# Nanobody design against a bacterial SCP2 domain-containing protein

Target, a bacterial SCP2 domain-containing protein: MPATLSLVDYFSVALPNILRQRAQHATAAGVNIRFVVTGRGGGTWTLRLRPPSACVVQGAEWKADLIVSITVPQMRHMLAGTFDARRAIARGDIDLRGDVSLLKHVAFLLQAQNPAGQTAQAL

Starting nanobody, numbered sequentially along the chain: QVQLVETGGGLVQPGGSLKLSCAASGSSVSDFLMGWYRQAPGKQRELVATMFRDGRPRSEDSVKGRFTISRDNAKNTVYLQMNSLKPEDTAVYYCNALYLGSDISVYWGQGTQVTVSS

Predicted structure:
């Protein structure tokens, strides 16, 4: 992730655009997935992955079927393609609560990426 | 492709013990993040214990000190030792295997009933 992109900008602009481009897949699950990003510059966002459209809402007002807890540095490194979230989850460095089968609906965010910028296109 | 079969559930008195088994076939349990979940009637399924791929166990706070997850790679089986059982532990217990490779694959067992009652 570029040094100037805040996590607020990611969740409020970049991620909604990505979900719109994946609209059919993003709404098929009929679920809500929450990201709790801890630390300075973090926050809580809930991905609504259900009809009529996928969107991202700030906060925890919507019930979540899966909650992913990650730190600001982990999130920034993941978006920059320098952090393998799947390995971190397997090791217990990133916490999951709820129905873990729902990770498949955000798998594109969790893949290890070539740091030469492929993460920016996947986002 | 991966199948999980839970056994070892049953009726037990408060303070008793049970050991649940989750036998896997189709792939090695050491390739997965393995977990035990439980679901009481009318409640959401909750994680109670995790076996990480490197063999490190973790029990959740709700069962800390009472439940211990373990893994036997030779038998391709994950266990949940449940001690000091309480009525609130009554639930269907599910084994879960989470594969975190190039894709994410999730496998659940059918569950085994644990009932803690006088």
């Amino acid at each position: 992730m570029p040094a100037t992109l805040s996590l607020v900008d990611y969740f409020s602009v970049a991620l909604p655009n990505i979900l719109r481009q994946r609209a059919q897949h993003a709404t098929a699950a009929g679920v809500n997935i929450r990201f709790v990003v801890t630390g300075r510059g973090g926050g809580t966002w809930t991905l609504r992955l259900r009809p009529p459209s996928a969107c991202v809402v700030q906060g925890a007002e919507w019930k979540a079927d899966l909650i992913v807890s990650i730190t600001v540095p982990q999130m920034r490194h993941m978006l920059a393609g320098t952090f393998d979230a799947r390995r971190a989850i397997a090791r217990g460095d990133i916490d999951l609560r709820g129905d873990v089968s729902l990770l498949k609906h955000v798998a594109f965010l969790l893949q290890a990426q070539n740091p030469a910028g492929q993460t920016a296109q996947a986002l | 492709q991966v199948q999980l079969v839970e056994t070892g559930g049953g009726l037990v008195q408060p303070g008793g013990s049970l050991k649940l088994s989750c036998a896997a076939s189709g792939s090695s349990v050491s390739d997965f993040l393995m977990g035990w979940y439980r679901q009481a009637p009318g409640k959401q399924r909750e994680l109670v214990a995790t076996m990480f791929r490197d063999g490190r166990p973790r029990s959740e706070d709700s069962v800390k000190g009472r439940f211990t997850i373990s893994r036997d790679n030779a038998k391709n089986t994950v266990y949940l030792q449940m001690n000091s059982l309480k009525p609130e532990d009554t639930a269907v217990y599910y084994c879960n295997a989470l594969y975190l490779g190039s894709d994410i694959s999730v496998y659940w067992g059918q569950g085994t009933q644990v009932t803690v009652s006088s």

All structures and outcomes here come from computation, and none has been measured.

## CDR3 and the target's helices

Trial 1 makes two CDR3 changes, L100N and G101A, and the complex is predicted to be looser than with the starting design, our first reference. There, binder Leu100 rests against target Arg86, Ile89 and Ala90, while the backbone of binder Gly101 hydrogen-bonds to Arg86. The variant has no reliable pose, so its contacts cannot be read. Polar asparagine may suit this largely nonpolar spot poorly, or alanine may restrict a backbone shape that glycine allows.

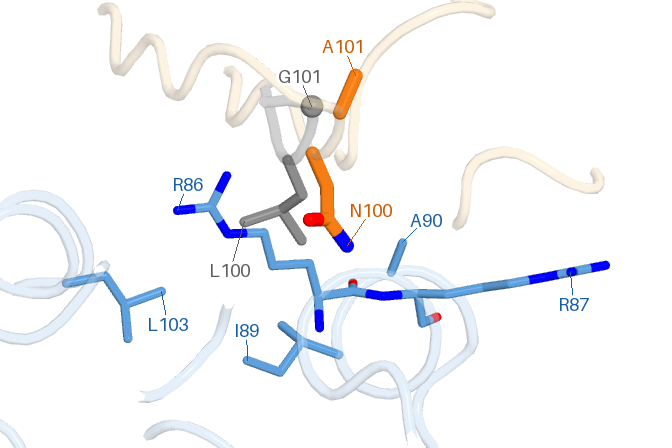
L100N and G101A, overlaid on the reference pose near target Arg86, Ile89 and Ala90, with old side chains gray, new ones orange and target residues blue. These views use one predicted model apiece and draw its polar contacts as dashes; the text counts only contacts that most of the models share.

Under D103G and V106F, in trial 2, predicted binding is worse. In the reference, binder Asp103 only grazes target Arg86, and binder Val106 lies against target Val100 and Ser101. Again the variant cannot be placed with confidence. Phenylalanine may be too bulky for the valine's place, and glycine may loosen the loop, but the trial cannot separate these possibilities.

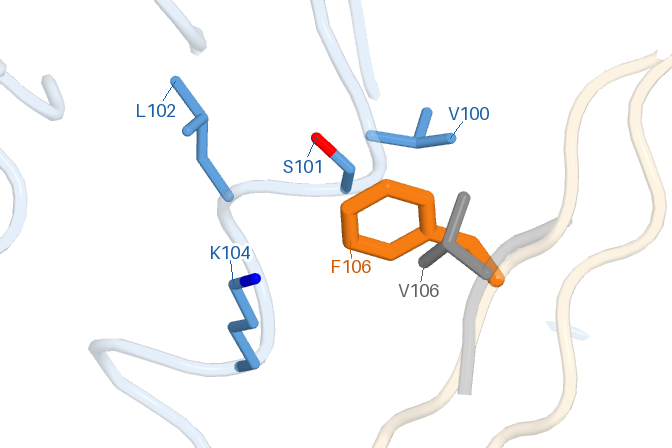
V106F, overlaid on the reference pose near target Val100, Ser101 and Lys104.

Trial 3 pairs F52Y in CDR2 with I104F in CDR3, and the model suggests a better binder. Binder Tyr52 sits against target Arg91 and Gly92, as the phenylalanine did. Binder Ile104 lay against target Leu103 alone, whereas Phe104 reaches Arg86, Leu103, Ala107 and Leu110. A broad ring covering this mostly hydrophobic helical patch is the likelier source of the gain, though it is not tested alone. Binder Arg53 loses its contact with target Ala90, and binder Ser102 its backbone hydrogen bond to target Arg86. Both changes enter the reference.

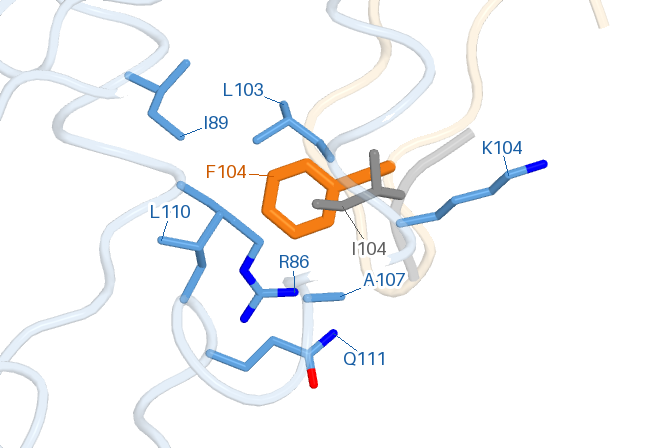
I104F with target Arg86, Leu103, Ala107 and Leu110.

Trial 4 combines Y52M, L100Y and F104Y, and the expected effect is a large drop in affinity. These binder positions contact target Arg91 and Gly92, Ile89 and Ala90, and the Leu103 patch, respectively. No dependable pose emerges. The two new tyrosines could bring hydroxyls onto surfaces with little to offer them, while methionine removes a rigid ring. Any of the three could be responsible.

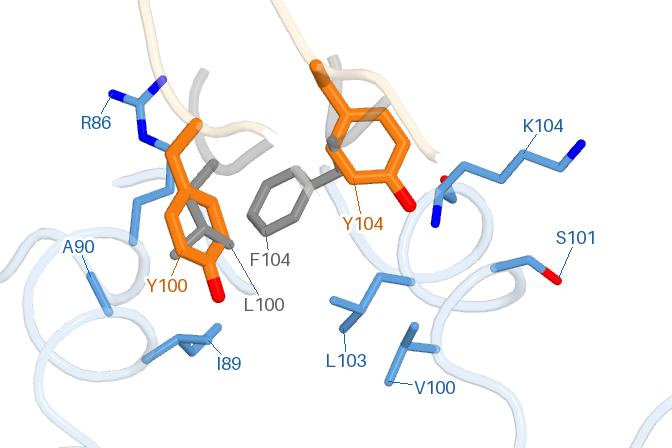
F104Y and L100Y, overlaid on the reference pose near target Arg86, Ile89, Ala90 and Leu103.

## The three loops and the target's strand

With L33I, S102P and S105K, in trial 5, the modelled complex seems much more tightly bound. Little happens at the changed sites themselves. In CDR1, binder Leu33 brushed target Ile89 and Ala90, and Ile33 brushes Ile89, Leu96 and Val100. Binder Pro102 keeps the backbone hydrogen bond that Ser102 makes to target Gln111 in the reference. Binder position 105 has no consistent contact as either serine or lysine.

The binder as a whole, however, shifts. In its framework, Tyr37 now hydrogen-bonds to and rests against target Asp99, and Leu47 meets target Gly98. Binder Gln44 leaves target Lys63, and binder Tyr52 leaves target Arg91 and Gly92. Proline may stiffen CDR3 in a shape suited to this seating, but no single change can take the credit. All three are carried forward.

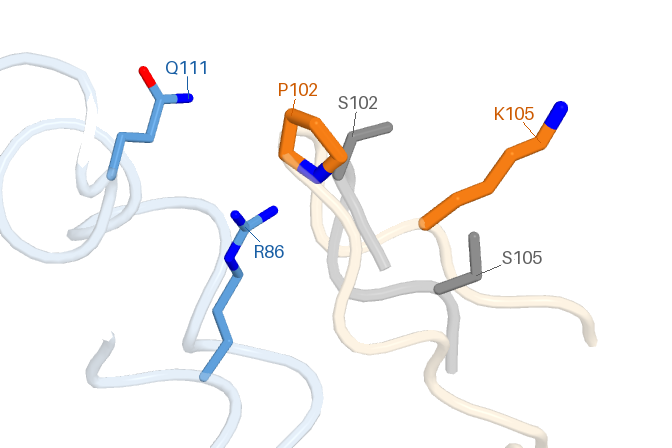
S102P and S105K with target Arg86 and Gln111.

Trial 6 introduces D54L and R58H in CDR2, and the computed complex is far looser than with the reference. Binder Asp54 only skims target Ala90, Arg91 and Gly92, but binder Arg58 is deeply engaged with the target's strand. It forms a salt bridge with Asp95, hydrogen-bonds to the Leu96 backbone and lies against Arg97 despite their like charges. Histidine is shorter and mostly uncharged, so it would struggle to do the same. This remains an inference, since the variant's pose is uncertain.

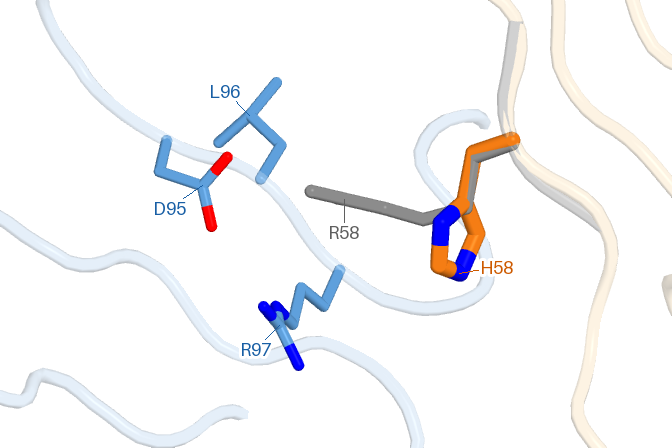
R58H, overlaid on the reference pose beside target Asp95, Leu96 and Arg97.

After I33P and D54S, in trial 7, predicted binding is greatly reduced. Binder Pro33 grazes only target Ala90, in place of the isoleucine's light contacts with Ile89, Leu96 and Val100. Binder Ser54 stays loosely beside target Ala90 and Arg91.

The pose moves as well. Binder Tyr37 gives up target Asp99 for a hydrogen bond to the Gly98 backbone. Binder Tyr52 trades its hydrogen bond to the target's Leu96 backbone for one to Asp95 and a contact with Gly92. Residues that scarcely touch the target may still set how the loops sit on it.

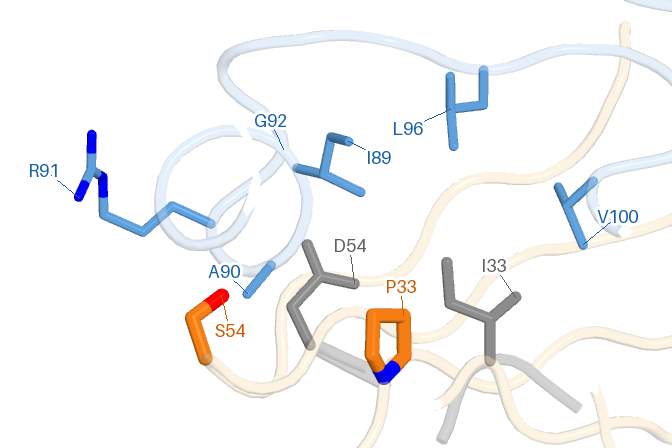
D54S and I33P with target Ile89, Ala90, Arg91, Leu96 and Val100.

Trial 8 makes Y52F and R58Y, and the prediction is a far worse binder, with no trustworthy pose. In the reference, binder Tyr52 lies on target Leu96 and hydrogen-bonds to its backbone. Phenylalanine served here in the starting design, but it lacks the hydroxyl that the newer seating appears to use. Tyrosine at binder position 58 cannot replace arginine's salt bridge with target Asp95. Both changes may therefore weaken the hold on the same strand.

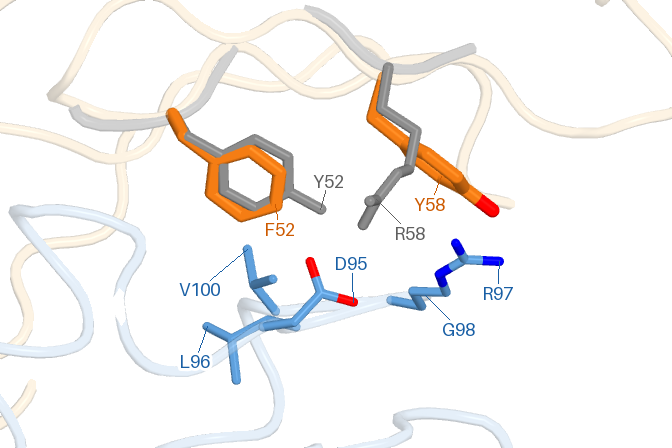
R58Y and Y52F, overlaid on the reference pose beside target Asp95, Leu96 and Arg97.

## The flanks of CDR2 and CDR3

Trial 9 brings P57T and V106D, a pair predicted to enhance affinity. Binder position 57 makes no lasting contact as proline or threonine. Binder Val106 simply rested on target Ser101, whereas Asp106 forms a salt bridge with target Lys104. A short acidic side chain suits a neighboring lysine, and this pairing probably explains the gain, although removing the proline could also affect CDR2. Both changes join the reference.

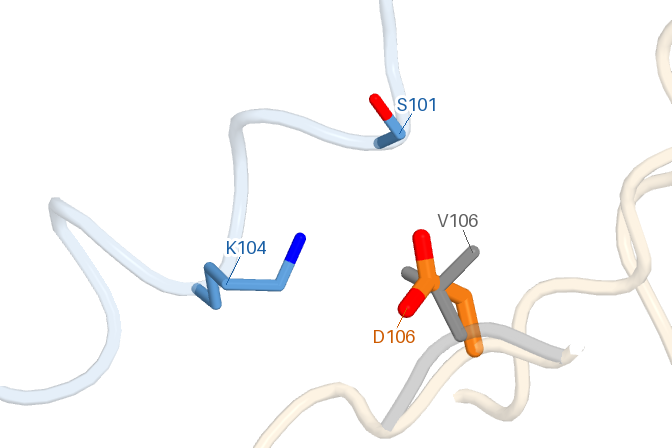
V106D with target Ser101 and Lys104.

With R56N and G101N, in trial 10, the modelled complex seems much more loosely bound. Binder Arg56 forms a salt bridge with target Asp95, while the shorter, neutral Asn56 finds no regular partner. Binder position 101 just brushes target Arg86 before and after. The missing salt bridge is the visible explanation, though replacing glycine may also strain CDR3.

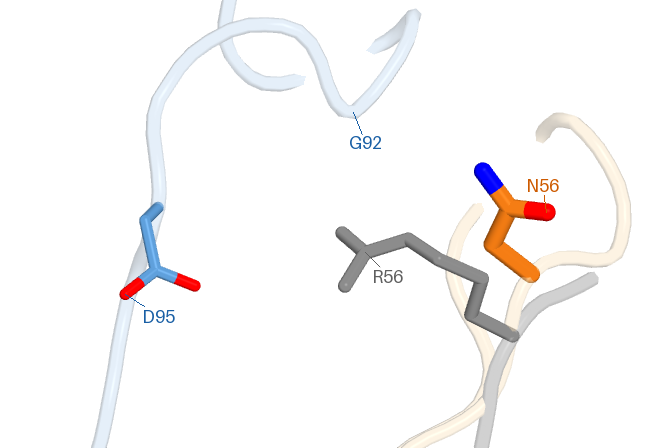
R56N with target Gly92 and Asp95.

## The helical patch and the CDR2 turn

Under L100F and F104R, in trial 11, predicted binding is far worse, and the binder cannot be positioned reliably. In the reference, binder Leu100 covers target Ile89 and Ala90, and binder Phe104 contacts target Arg86, Leu103, Lys104, Ala107 and Leu110. Arginine would put a positive charge on a hydrophobic patch bordered by two positive residues. Asparagine, tyrosine and now phenylalanine at binder position 100 have all accompanied losses, suggesting that both leucine's shape and its nonpolar character matter.

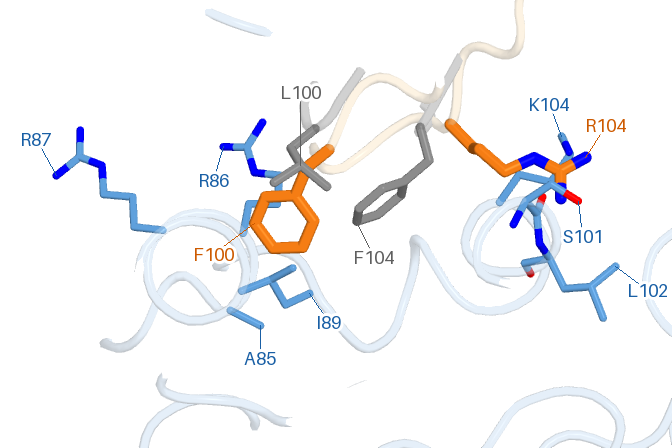
F104R and L100F, overlaid on the reference pose near target Arg86, Ile89 and Lys104.

Trial 12 tests D54S with F104L, and expected binding is sharply reduced. Binder Leu104 keeps only target Lys104 and Ala107, losing the ring's reach to Arg86, Leu103 and Leu110. Binder Ser54 comes closer to target Arg91 than the aspartate did, lying against it and hydrogen-bonding to its backbone.

In the shifted pose, binder Ile33 gains target Ile89 and Ala90, and binder Tyr37 bonds to the target's Ser101 backbone. However, binder Leu47, Tyr52 and Arg56 lose their contact with target Gly98, hydrogen bond to Leu96 and salt bridge with Asp95, respectively. The new contacts apparently do not repay these losses.

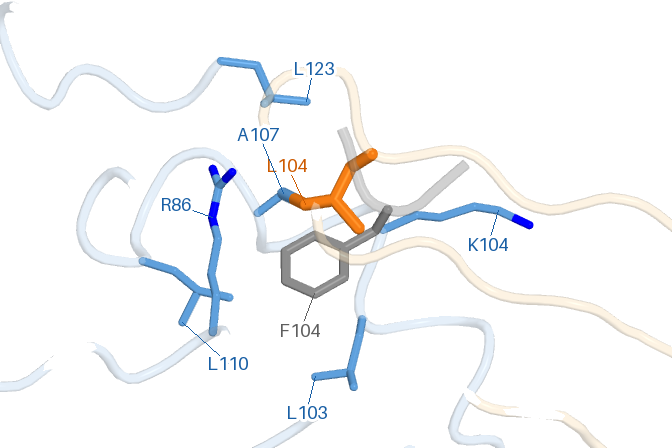
F104L with target Arg86, Leu103, Lys104, Ala107 and Leu110.

In trial 13, the complex bearing F104L and D106W is predicted to be far looser than with the reference. Its pose is too uncertain to show contacts. Leucine at binder position 104 presumably covers less of the helical patch again, and tryptophan at 106 cannot form the salt bridge with target Lys104. As with phenylalanine in trial 2, a large aromatic at binder position 106 accompanies a loss.

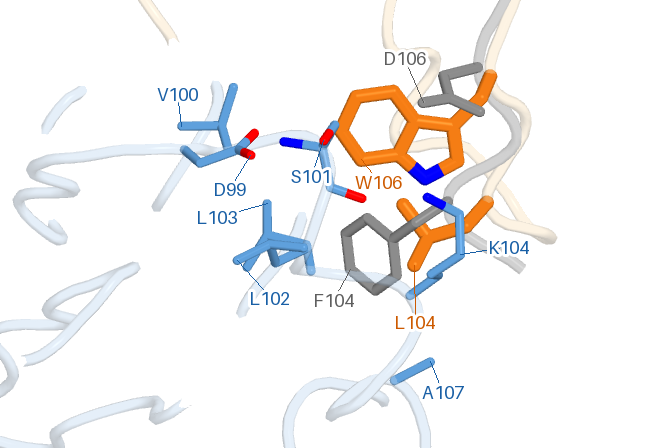
F104L and D106W, overlaid on the reference pose near target Ser101, Leu103, Lys104 and Ala107.

Trial 14 combines T50I and F104W, and the model points to a much worse binder. Locally, both changes add contact. Binder Thr50 skimmed target Gly98 and Val100, while Ile50 settles on Val100. Binder Trp104 keeps the phenylalanine's partners and adds target Ile89 and Gln111, and binder Ile33 gains target Ile89 and Ala90.

The cost appears elsewhere. Binder Tyr37 swaps its hydrogen bond to target Asp99 for one to the Val100 backbone. Binder Tyr52 loses its hydrogen bond to target Leu96, and binder Arg56 its salt bridge with target Asp95. Added bulk at either site may pull these polar pairs out of alignment.

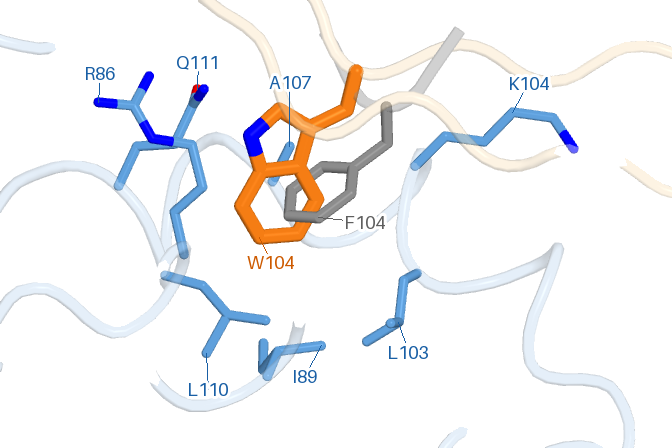
F104W with target Arg86, Ile89, Leu103, Lys104, Ala107, Leu110 and Gln111.

Trial 15 makes D54N and P102G, which are predicted to reduce affinity greatly. Binder Gly102 retains the proline's backbone hydrogen bond to target Gln111, though it probably leaves CDR3 more flexible. Binder Asn54 goes beyond the aspartate's light touch to rest on target Arg91 and bond to its backbone. Binder Ile33 again gains target Ile89 and Ala90, and binder Tyr37 bonds to the target's Ser101 backbone. Once more, the Tyr52 hydrogen bond to target Leu96 and the Arg56 salt bridge with target Asp95 disappear. Every variant replacing binder Asp54 fares poorly, which its slight contacts do not explain, and each carries another change too.

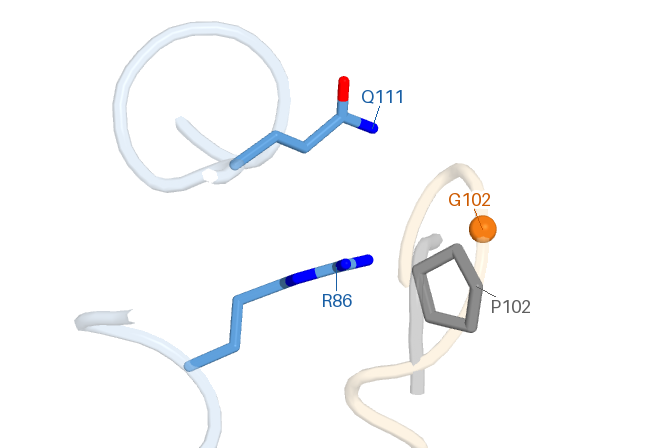
P102G with target Arg86 and Gln111.

## What this target wants from a binder

The best design is the reference established in trial 9, carrying L33I, F52Y, P57T, S102P, I104F, S105K and V106D. Its modelled interface is confident, and it is predicted to bind far better than the start.

Final sequence: QVQLVETGGGLVQPGGSLKLSCAASGSSVSDFIMGWYRQAPGKQRELVATMYRDGRTRSEDSVKGRFTISRDNAKNTVYLQMNSLKPEDTAVYYCNALYLGPDFKDYWGQGTQVTVSS

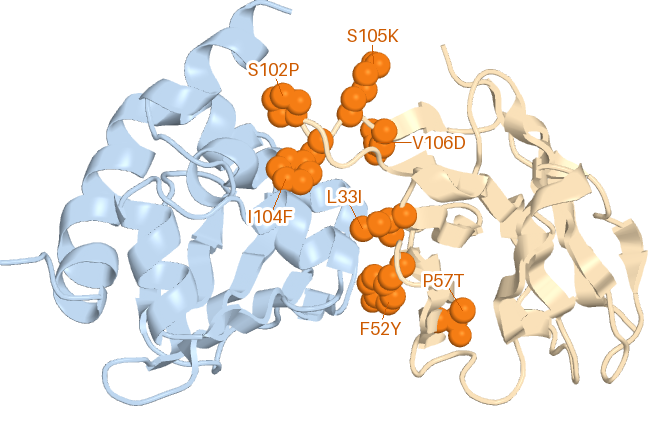
The final complex, with the target pale blue, the binder pale orange and side chains that differ from the start as orange spheres.

On the target's helices, the predictions favor nonpolar side chains of well-matched size: binder Phe104 on the patch around target Leu103, Ala107 and Leu110, binder Leu100 on target Ile89 and Ala90, and binder Leu98 on target Val100. Beside them, they favor an acidic residue at binder position 106 facing target Lys104, and proline at 102, whose backbone bonds to target Gln111.

Along the target's strand and the following loop, they favor precise polar pairing. Binder Arg56 and Arg58 both engage target Asp95, binder Tyr52 bonds to the target's Leu96 backbone, and framework Tyr37 bonds to target Asp99, with framework Leu47 resting on target Gly98.

Since changes always come in groups, the cautions are provisional. The predictions argue against smaller, larger or more polar substitutes for binder Phe104, against aromatics at binder positions 100 and 106, and against replacing binder Asp54, Gly101 or either arginine facing target Asp95. They also disfavor extra local contact that comes at the cost of the polar bonds to the target's strand.